Q: What is the starting design, and how does it sit on its target?

The target is the heme-degrading monooxygenase HmoA from Sphaerisporangium: MNAKDSRTQQDERRDGRARAGATRARAGARPAGEDSVYRVMVKLRIHPGMERDFERTWREIAATISRQPANLGQSLAKSPDEDGVYYIVSDWENEERFREFEHSPEHAANRMRLDPFRDPAGTSMTPMLVASRLGAQPAPGRVRVALYLNEPESDRGSVENAYHQISTTLAGRPGLRGNELLRSLRDPRRYAVLSEWDDVPTYREWERSPEHLPTTSPLARYHDKGLGIFGSYEVVAAY

The binder is this nanobody: EVQLVESGGGVVQPGGSLRLSCVASRITYDSYDMAWYRQTPGNQRDWLATINLYGVTFYADSVKGRFTVSRDNAKNTVYLQMNSLRPEDTALYYCRDLYFDYWGQGTLVTVSS

The two are predicted to dock like this:
Amino acid sequence: MNAKDSRTQQDERRDGRARAGATRARAGARPAGEDSVYRVMVKLRIHPGMERDFERTWREIAATISRQPANLGQSLAKSPDEDGVYYIVSDWENEERFREFEHSPEHAANRMRLDPFRDPAGTSMTPMLVASRLGAQPAPGRVRVALYLNEPESDRGSVENAYHQISTTLAGRPGLRGNELLRSLRDPRRYAVLSEWDDVPTYREWERSPEHLPTTSPLARYHDKGLGIFGSYEVVAAY
Amino acid sequence: EVQLVESGGGVVQPGGSLRLSCVASRITYDSYDMAWYRQTPGNQRDWLATINLYGVTFYADSVKGRFTVSRDNAKNTVYLQMNSLRPEDTALYYCRDLYFDYWGQGTLVTVSS
């Protein structure tokens, strides 16, 4: 695990799409869902040697998708640790709007263009809700760091409360550009904190700082040791 | 929670055919990209075939031309038609939902004289 027990990331979307907002959840008081951004995270493995053509094709497709009123953003990140591994992040106003797009002729055409690049055995998709968000929209060259969390049933809602404490403390931290709390729809007890930083050295300055451990300690007991920590990865395109 | 249930396995002679089925239930967030894998004892699961939500299919070289994946979205079912079976096709066969990374329990196929 190369990330700390918590992450803080600010993430701004296109300003004209105000329906997308962070969900405020008290412990067990309000389920995340109806007003939260619906995020589809897709892990892909790209065939060796096809990475550049994949990225170019994805940029064309993502630019078009991002102009749809219901799409709130598209980004692509590359793993430094796994050859050919990428993560697509596709944000939507809600699940219904994503499913309408997913079943459209446009999506079918997009898949015909992208599927030849990817290893069909190496793809997975995780739908998530953005339960809380601070910060700017992702930008190329930034580094994303993920911290995975499990919330015990007995502590329902406590991860969101602890995250709120941390995100308030981190607001304005130099070099931190975005911070999000994500809740898995596949397993609602699983969360991730996704932070975005100017670069690796800036993240490591935070990691080594005397403020790091006291700030992140409210989340420490929820760290998902079974999944391990996915390390940092570079944003290569965003819309 | 999602459950995938494979069926249709059994014992068959070399050169024979079987049709496997994978029925998905309780999927509120259905992925239509579905795949078949197989596993022999002591080995990792081997990818065989994938069918995306539009019916486009992909195959591993080891089964191309002999196996056909298909789907019936109205029944929420994916099929694997296996022809010209060989003893090395003996394995536990799994379906997988690639979007939510769910797996079935497996169905056993035995190819022997």

A: Every structure and outcome here comes from computer prediction, with no laboratory measurement. The binder's CDR3 loop pairs its backbone with target Met125 and reaches target Pro127 and Arg186. In CDR1, Asp33 forms salt bridges with target Arg111 and Arg118. CDR2 lies against the target's helical residues from His107 to Asp115, while framework Trp47 rests on the target loop at Pro120 and Ala121. The best design so far serves as the template for each variant.

Q: Is predicted binding diminished in the L53I variant?

A: Yes, diminished, so the template stays. Binder Leu53, in CDR2, rests against target His107, whereas the isoleucine variant cannot be placed reliably. Both side chains are hydrophobic, so branching nearer the backbone may be the difficulty.

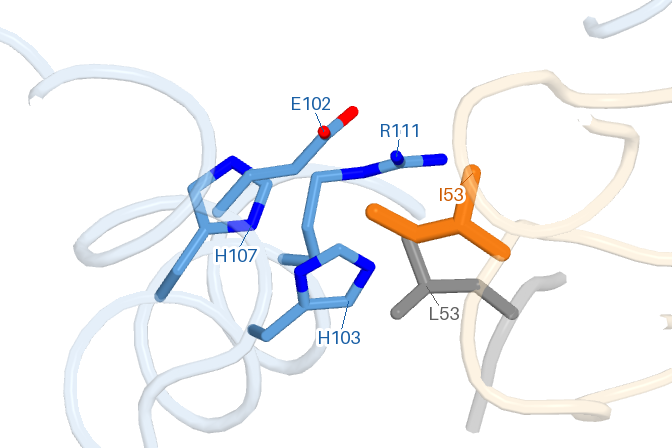
L53I is shown with the old side chain in gray, the new in orange, and target Glu102, His103, His107 and Arg111 in blue. The close-ups each come from a single predicted structure, whose polar contacts are dashed; only those that persist from model to model count as bonds in the text.

Q: Is binding lost with F100A?

A: No, a large gain is predicted, and this becomes the template. Binder Phe100, in CDR3, touches target Pro127 and hydrogen-bonds through its backbone to target Arg186. Alanine keeps both contacts, packs against that arginine and adds a backbone bond with target Met125. The binder shifts, bringing its Tyr32 onto that methionine and losing the bond from its Arg96 to target Ala121. A smaller side chain probably lets the loop approach the target strand.

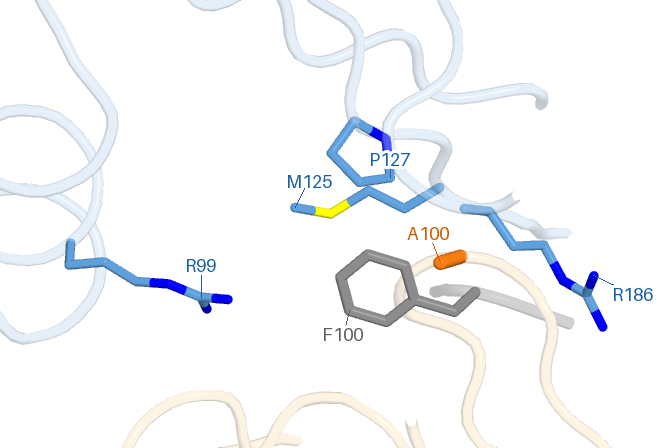
F100A is shown with target Arg99, Met125, Pro127 and Arg186.

Q: Compared with the template, does F58L improve binding?

A: No, predicted binding declines sharply. Binder Phe58, in CDR2, lies against target Asp115 and Pro120, and with leucine no dependable arrangement emerges. A flat aromatic face often suits proline, and leucine may not cover the same surface.

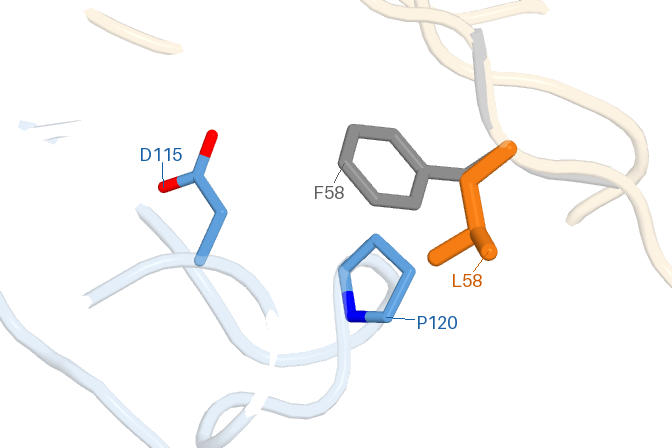
F58L is overlaid on the template's pose beside target Asp115 and Pro120.

Q: Does the L98Y variant outperform the template at binding?

A: No, it is predicted to underperform badly. Binder Leu98, in CDR3, contacts target Thr123 and pairs backbones with target Met125. With tyrosine the binder's placement becomes uncertain, perhaps because the ring fits poorly beside the strand.

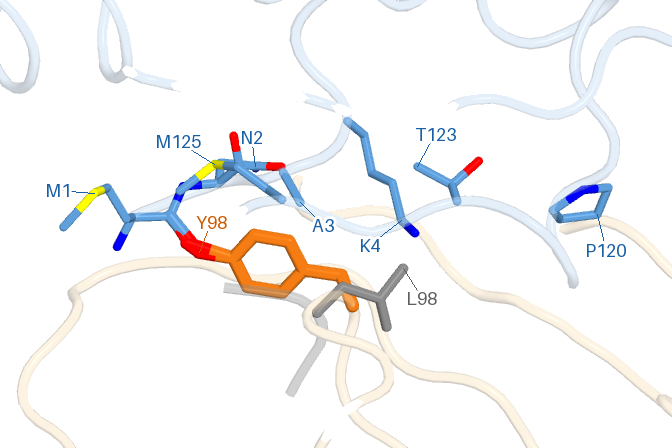
L98Y is shown with target residues including Pro120, Thr123 and Met125.

Q: Is binding diminished in the T50M variant?

A: Yes, the prediction is weaker binding. Binder Thr50, in CDR2, only grazes target Pro120, while methionine packs against both it and target Arg118. The binder moves: its Tyr29 gains target Arg99 and its Asp30 bonds to target His103, but its Tyr32, Phe58 and Tyr99 lose contacts with target Met125, Pro120 and Tyr38, respectively. The longer side chain seems to gain local packing at the expense of the wider fit.

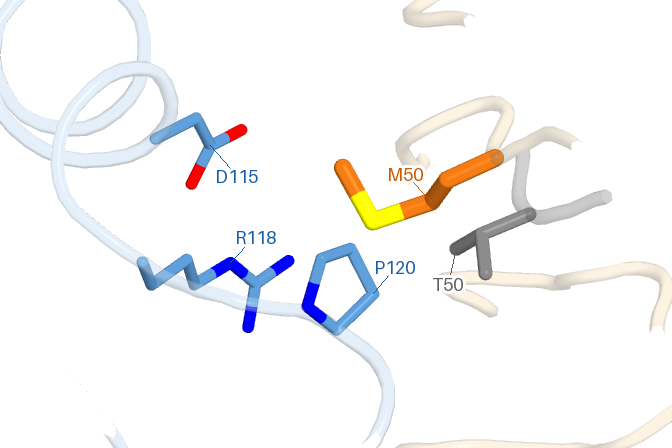
T50M is shown with target Asp115, Arg118 and Pro120.

Q: Is binding lost with Y32N?

A: Yes, modelled binding declines steeply. Binder Tyr32, in CDR1, lies against target Glu102 and Met125, whereas asparagine merely brushes target Arg99. The pose changes, and binder Ala100 loses its backbone bond with target Met125. The ring may help hold CDR3 in position.

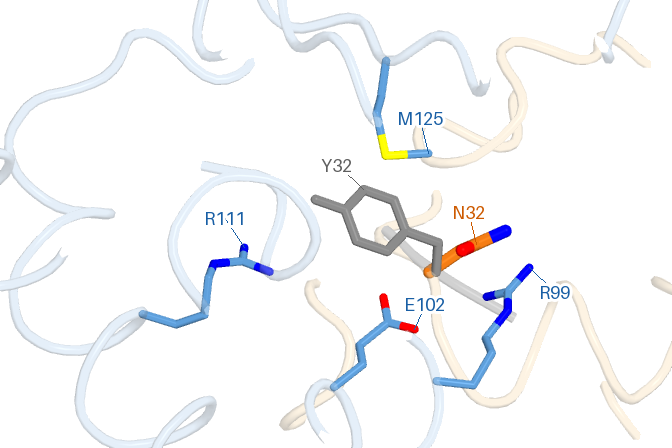
Y32N is shown with target Arg99, Glu102, Arg111 and Met125.

Q: Against the template, does D30S improve binding?

A: No, computed binding declines. Binder Asp30, in CDR1, packs against target Arg99 and forms a salt bridge with it. Serine offers only a hydrogen bond, in a shifted pose, which suggests that the negative charge matters.

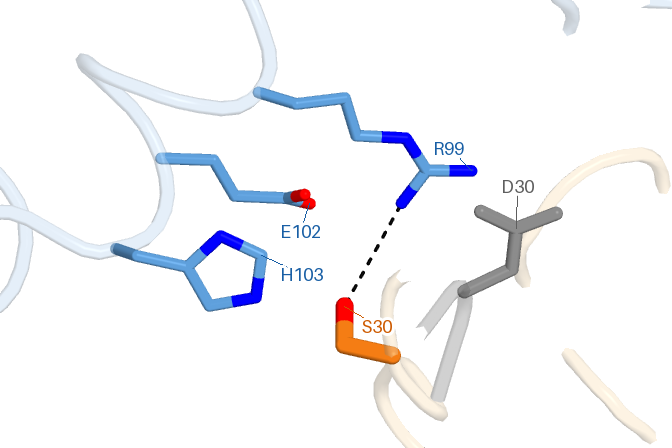
D30S is shown near target Arg99, Glu102 and His103, with the old binder overlaid on the new pose.

Q: Does N52R outperform the template?

A: No, it falls far behind in predicted binding. Binder Asn52, in CDR2, hydrogen-bonds to target Asp115. Arginine could in principle pair with that aspartate, yet the variant finds no convincing pose. Its length, or repulsion from target Arg111 and Arg118, may be responsible.

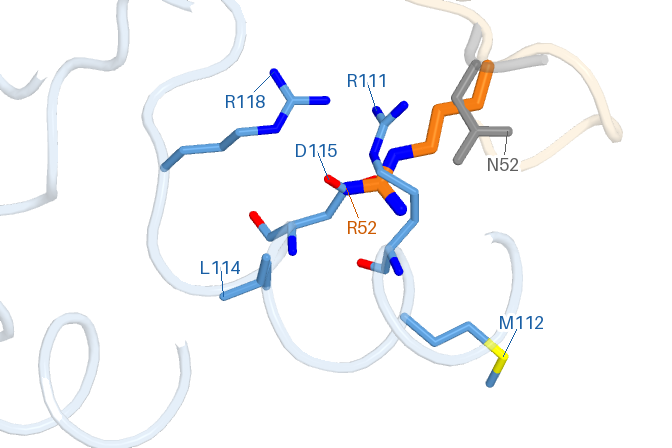
N52R is overlaid on the template's pose near target Arg111, Asp115 and Arg118.

Q: Is binding diminished in the L98Q variant?

A: Yes, greatly diminished in the prediction. Glutamine gives up leucine's packing and backbone pairing, only skimming target Arg118 and Thr123 to Met125. As the binder shifts, its Ala100 loses hydrogen bonds to target Met125 and Arg186, and its Tyr99 loses the bond to target Tyr38. Leucine's nonpolar shape appears to seat the whole loop.

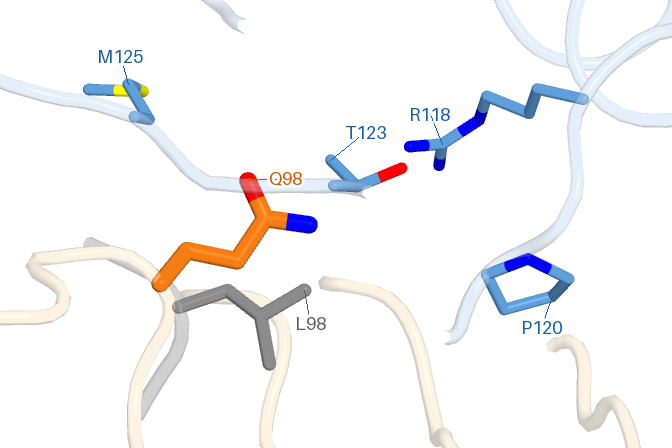
L98Q is shown with target Arg118, Pro120, Thr123 and Met125.

Q: Is binding lost with Y99E?

A: No, predicted binding rises greatly, and the edit joins F100A in the template. Binder Tyr99, in CDR3, hydrogen-bonds to target Tyr38 and Arg99. Glutamate instead forms a salt bridge with that arginine and still packs against target Met125 and Pro127. In the adjusted pose, binder Tyr29 also meets the arginine, while binder Tyr54 loses its hydrogen bond to target His107. The new charge pair probably outweighs repulsion from nearby target Glu102.

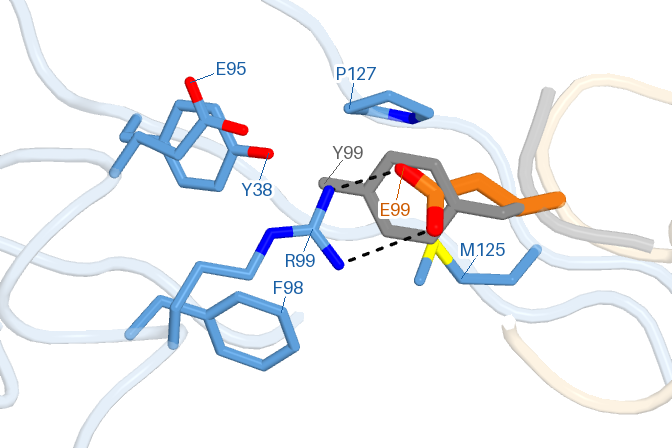
Y99E is shown with target residues including Tyr38, Arg99, Met125 and Pro127.

Q: Compared with this new template, does L98Y improve binding?

A: No, expected binding again drops sharply. Binder Leu98 still holds target Thr123 and Met125 in the template, and tyrosine again leaves the pose unresolved. Changing its neighbour apparently does nothing to accommodate the ring.

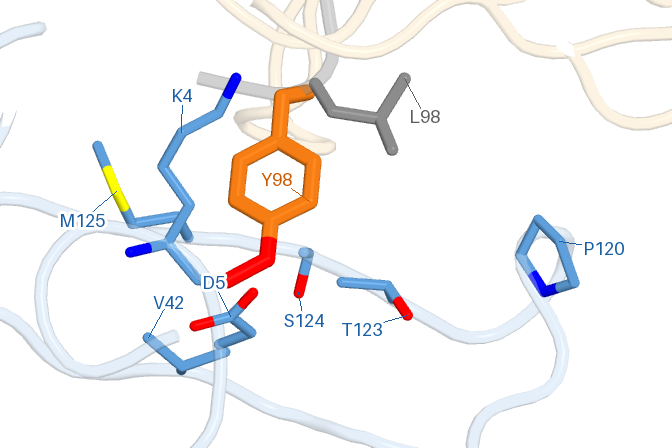
L98Y is shown with target residues including Val42, Thr123, Ser124 and Met125.

Q: Does L98D outperform the template?

A: No, it is predicted to bind far less well. Leucine's contacts with target Thr123 and Met125 give way to no reliable placement. Aspartate offers less nonpolar surface, and its charge is probably costly to bury.

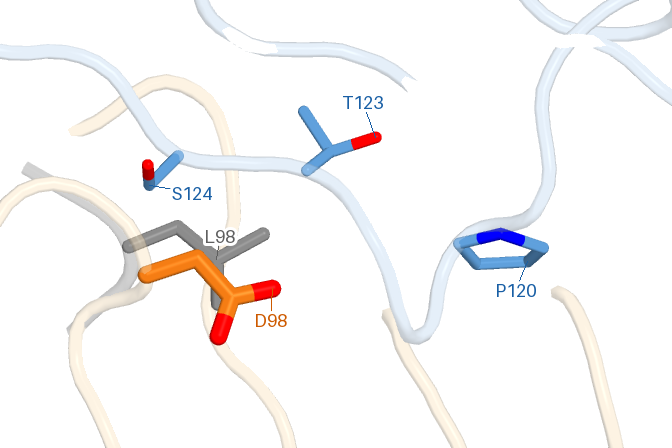
L98D is overlaid on the template's pose beside target Pro120, Thr123 and Ser124.

Q: Is binding diminished by T50M on the current template?

A: Yes, and this time the predicted loss is large. Binder Thr50 now packs against target Pro120, so methionine adds no partner. The pose moves: binder Tyr54 gains hydrogen bonds to target His107 and Ala108, but binder Tyr29 leaves target Glu95 and Arg99, and binder Tyr32 leaves target Met125. That last loss occurs on both templates, suggesting that the extra length displaces CDR1.

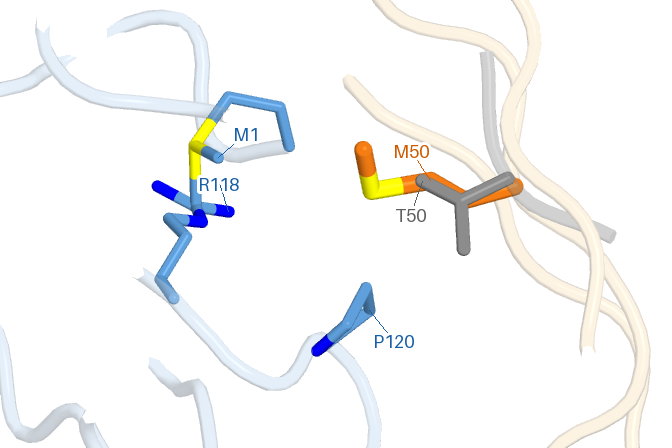
T50M is shown with target Met1, Arg118 and Pro120.

Q: Is binding lost with R96L?

A: Yes, computed binding falls steeply. In the template, binder Arg96, in CDR3, hydrogen-bonds to the backbone of target Thr123. Leucine's side chain cannot make that bond, which may explain why no trustworthy pose appears.

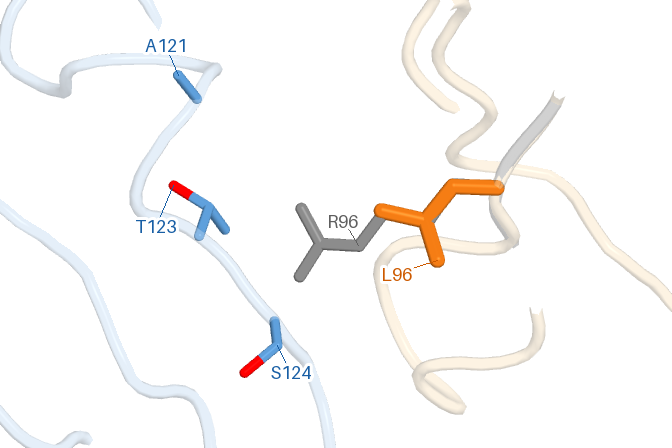
R96L is overlaid on the template's pose beside target Ala121, Thr123 and Ser124.

Q: Relative to the template, does D33Y improve binding?

A: No, predicted binding declines greatly. Binder Asp33, in CDR1, bridges target Arg111 and Arg118, and with tyrosine the complex is poorly defined. A bulky neutral ring presumably cannot replace a small acid between those positive charges.

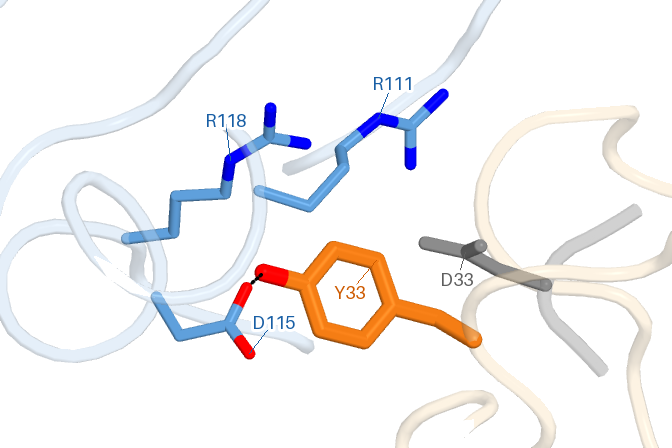
D33Y is shown with target Arg111, Asp115 and Arg118.

Q: Which design is best overall?

A: The one carrying F100A and Y99E, which has a confidently modelled interface and is predicted to bind far better than the start.

Its sequence is: EVQLVESGGGVVQPGGSLRLSCVASRITYDSYDMAWYRQTPGNQRDWLATINLYGVTFYADSVKGRFTVSRDNAKNTVYLQMNSLRPEDTALYYCRDLEADYWGQGTLVTVSS

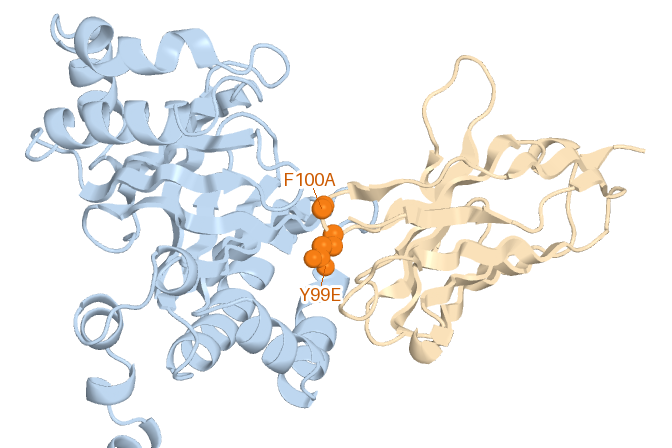
The whole final complex is shown with the target in pale blue, the binder in pale orange, and the F100A and Y99E side chains as orange spheres.

Q: What does this target want from a binder?

A: The predictions favor acidic side chains facing its arginines: binder Asp33 for target Arg111 and Arg118, and binder Glu99 for target Arg99. Binder Asp30 also beats serine on an earlier template, though it is not among the final contacts.

They also favor a CDR3 that pairs backbones with the target strand at Met125. On the binder, that means small Ala100, Arg96 as a hydrogen-bond donor, and aliphatic Leu98, where the aromatic, polar and acidic replacements all fare much worse. Around this core, the preference is for aromatic rings at binder positions 32 and 58, compact polar Asn52 facing target Asp115, and leucine over isoleucine at binder position 53.

The edits to avoid are those that add bulk at binder positions 50, 52 or 100, remove those rings, or break the charge pairs. Even an added local contact can accompany weaker predicted binding when the rest of the binder moves.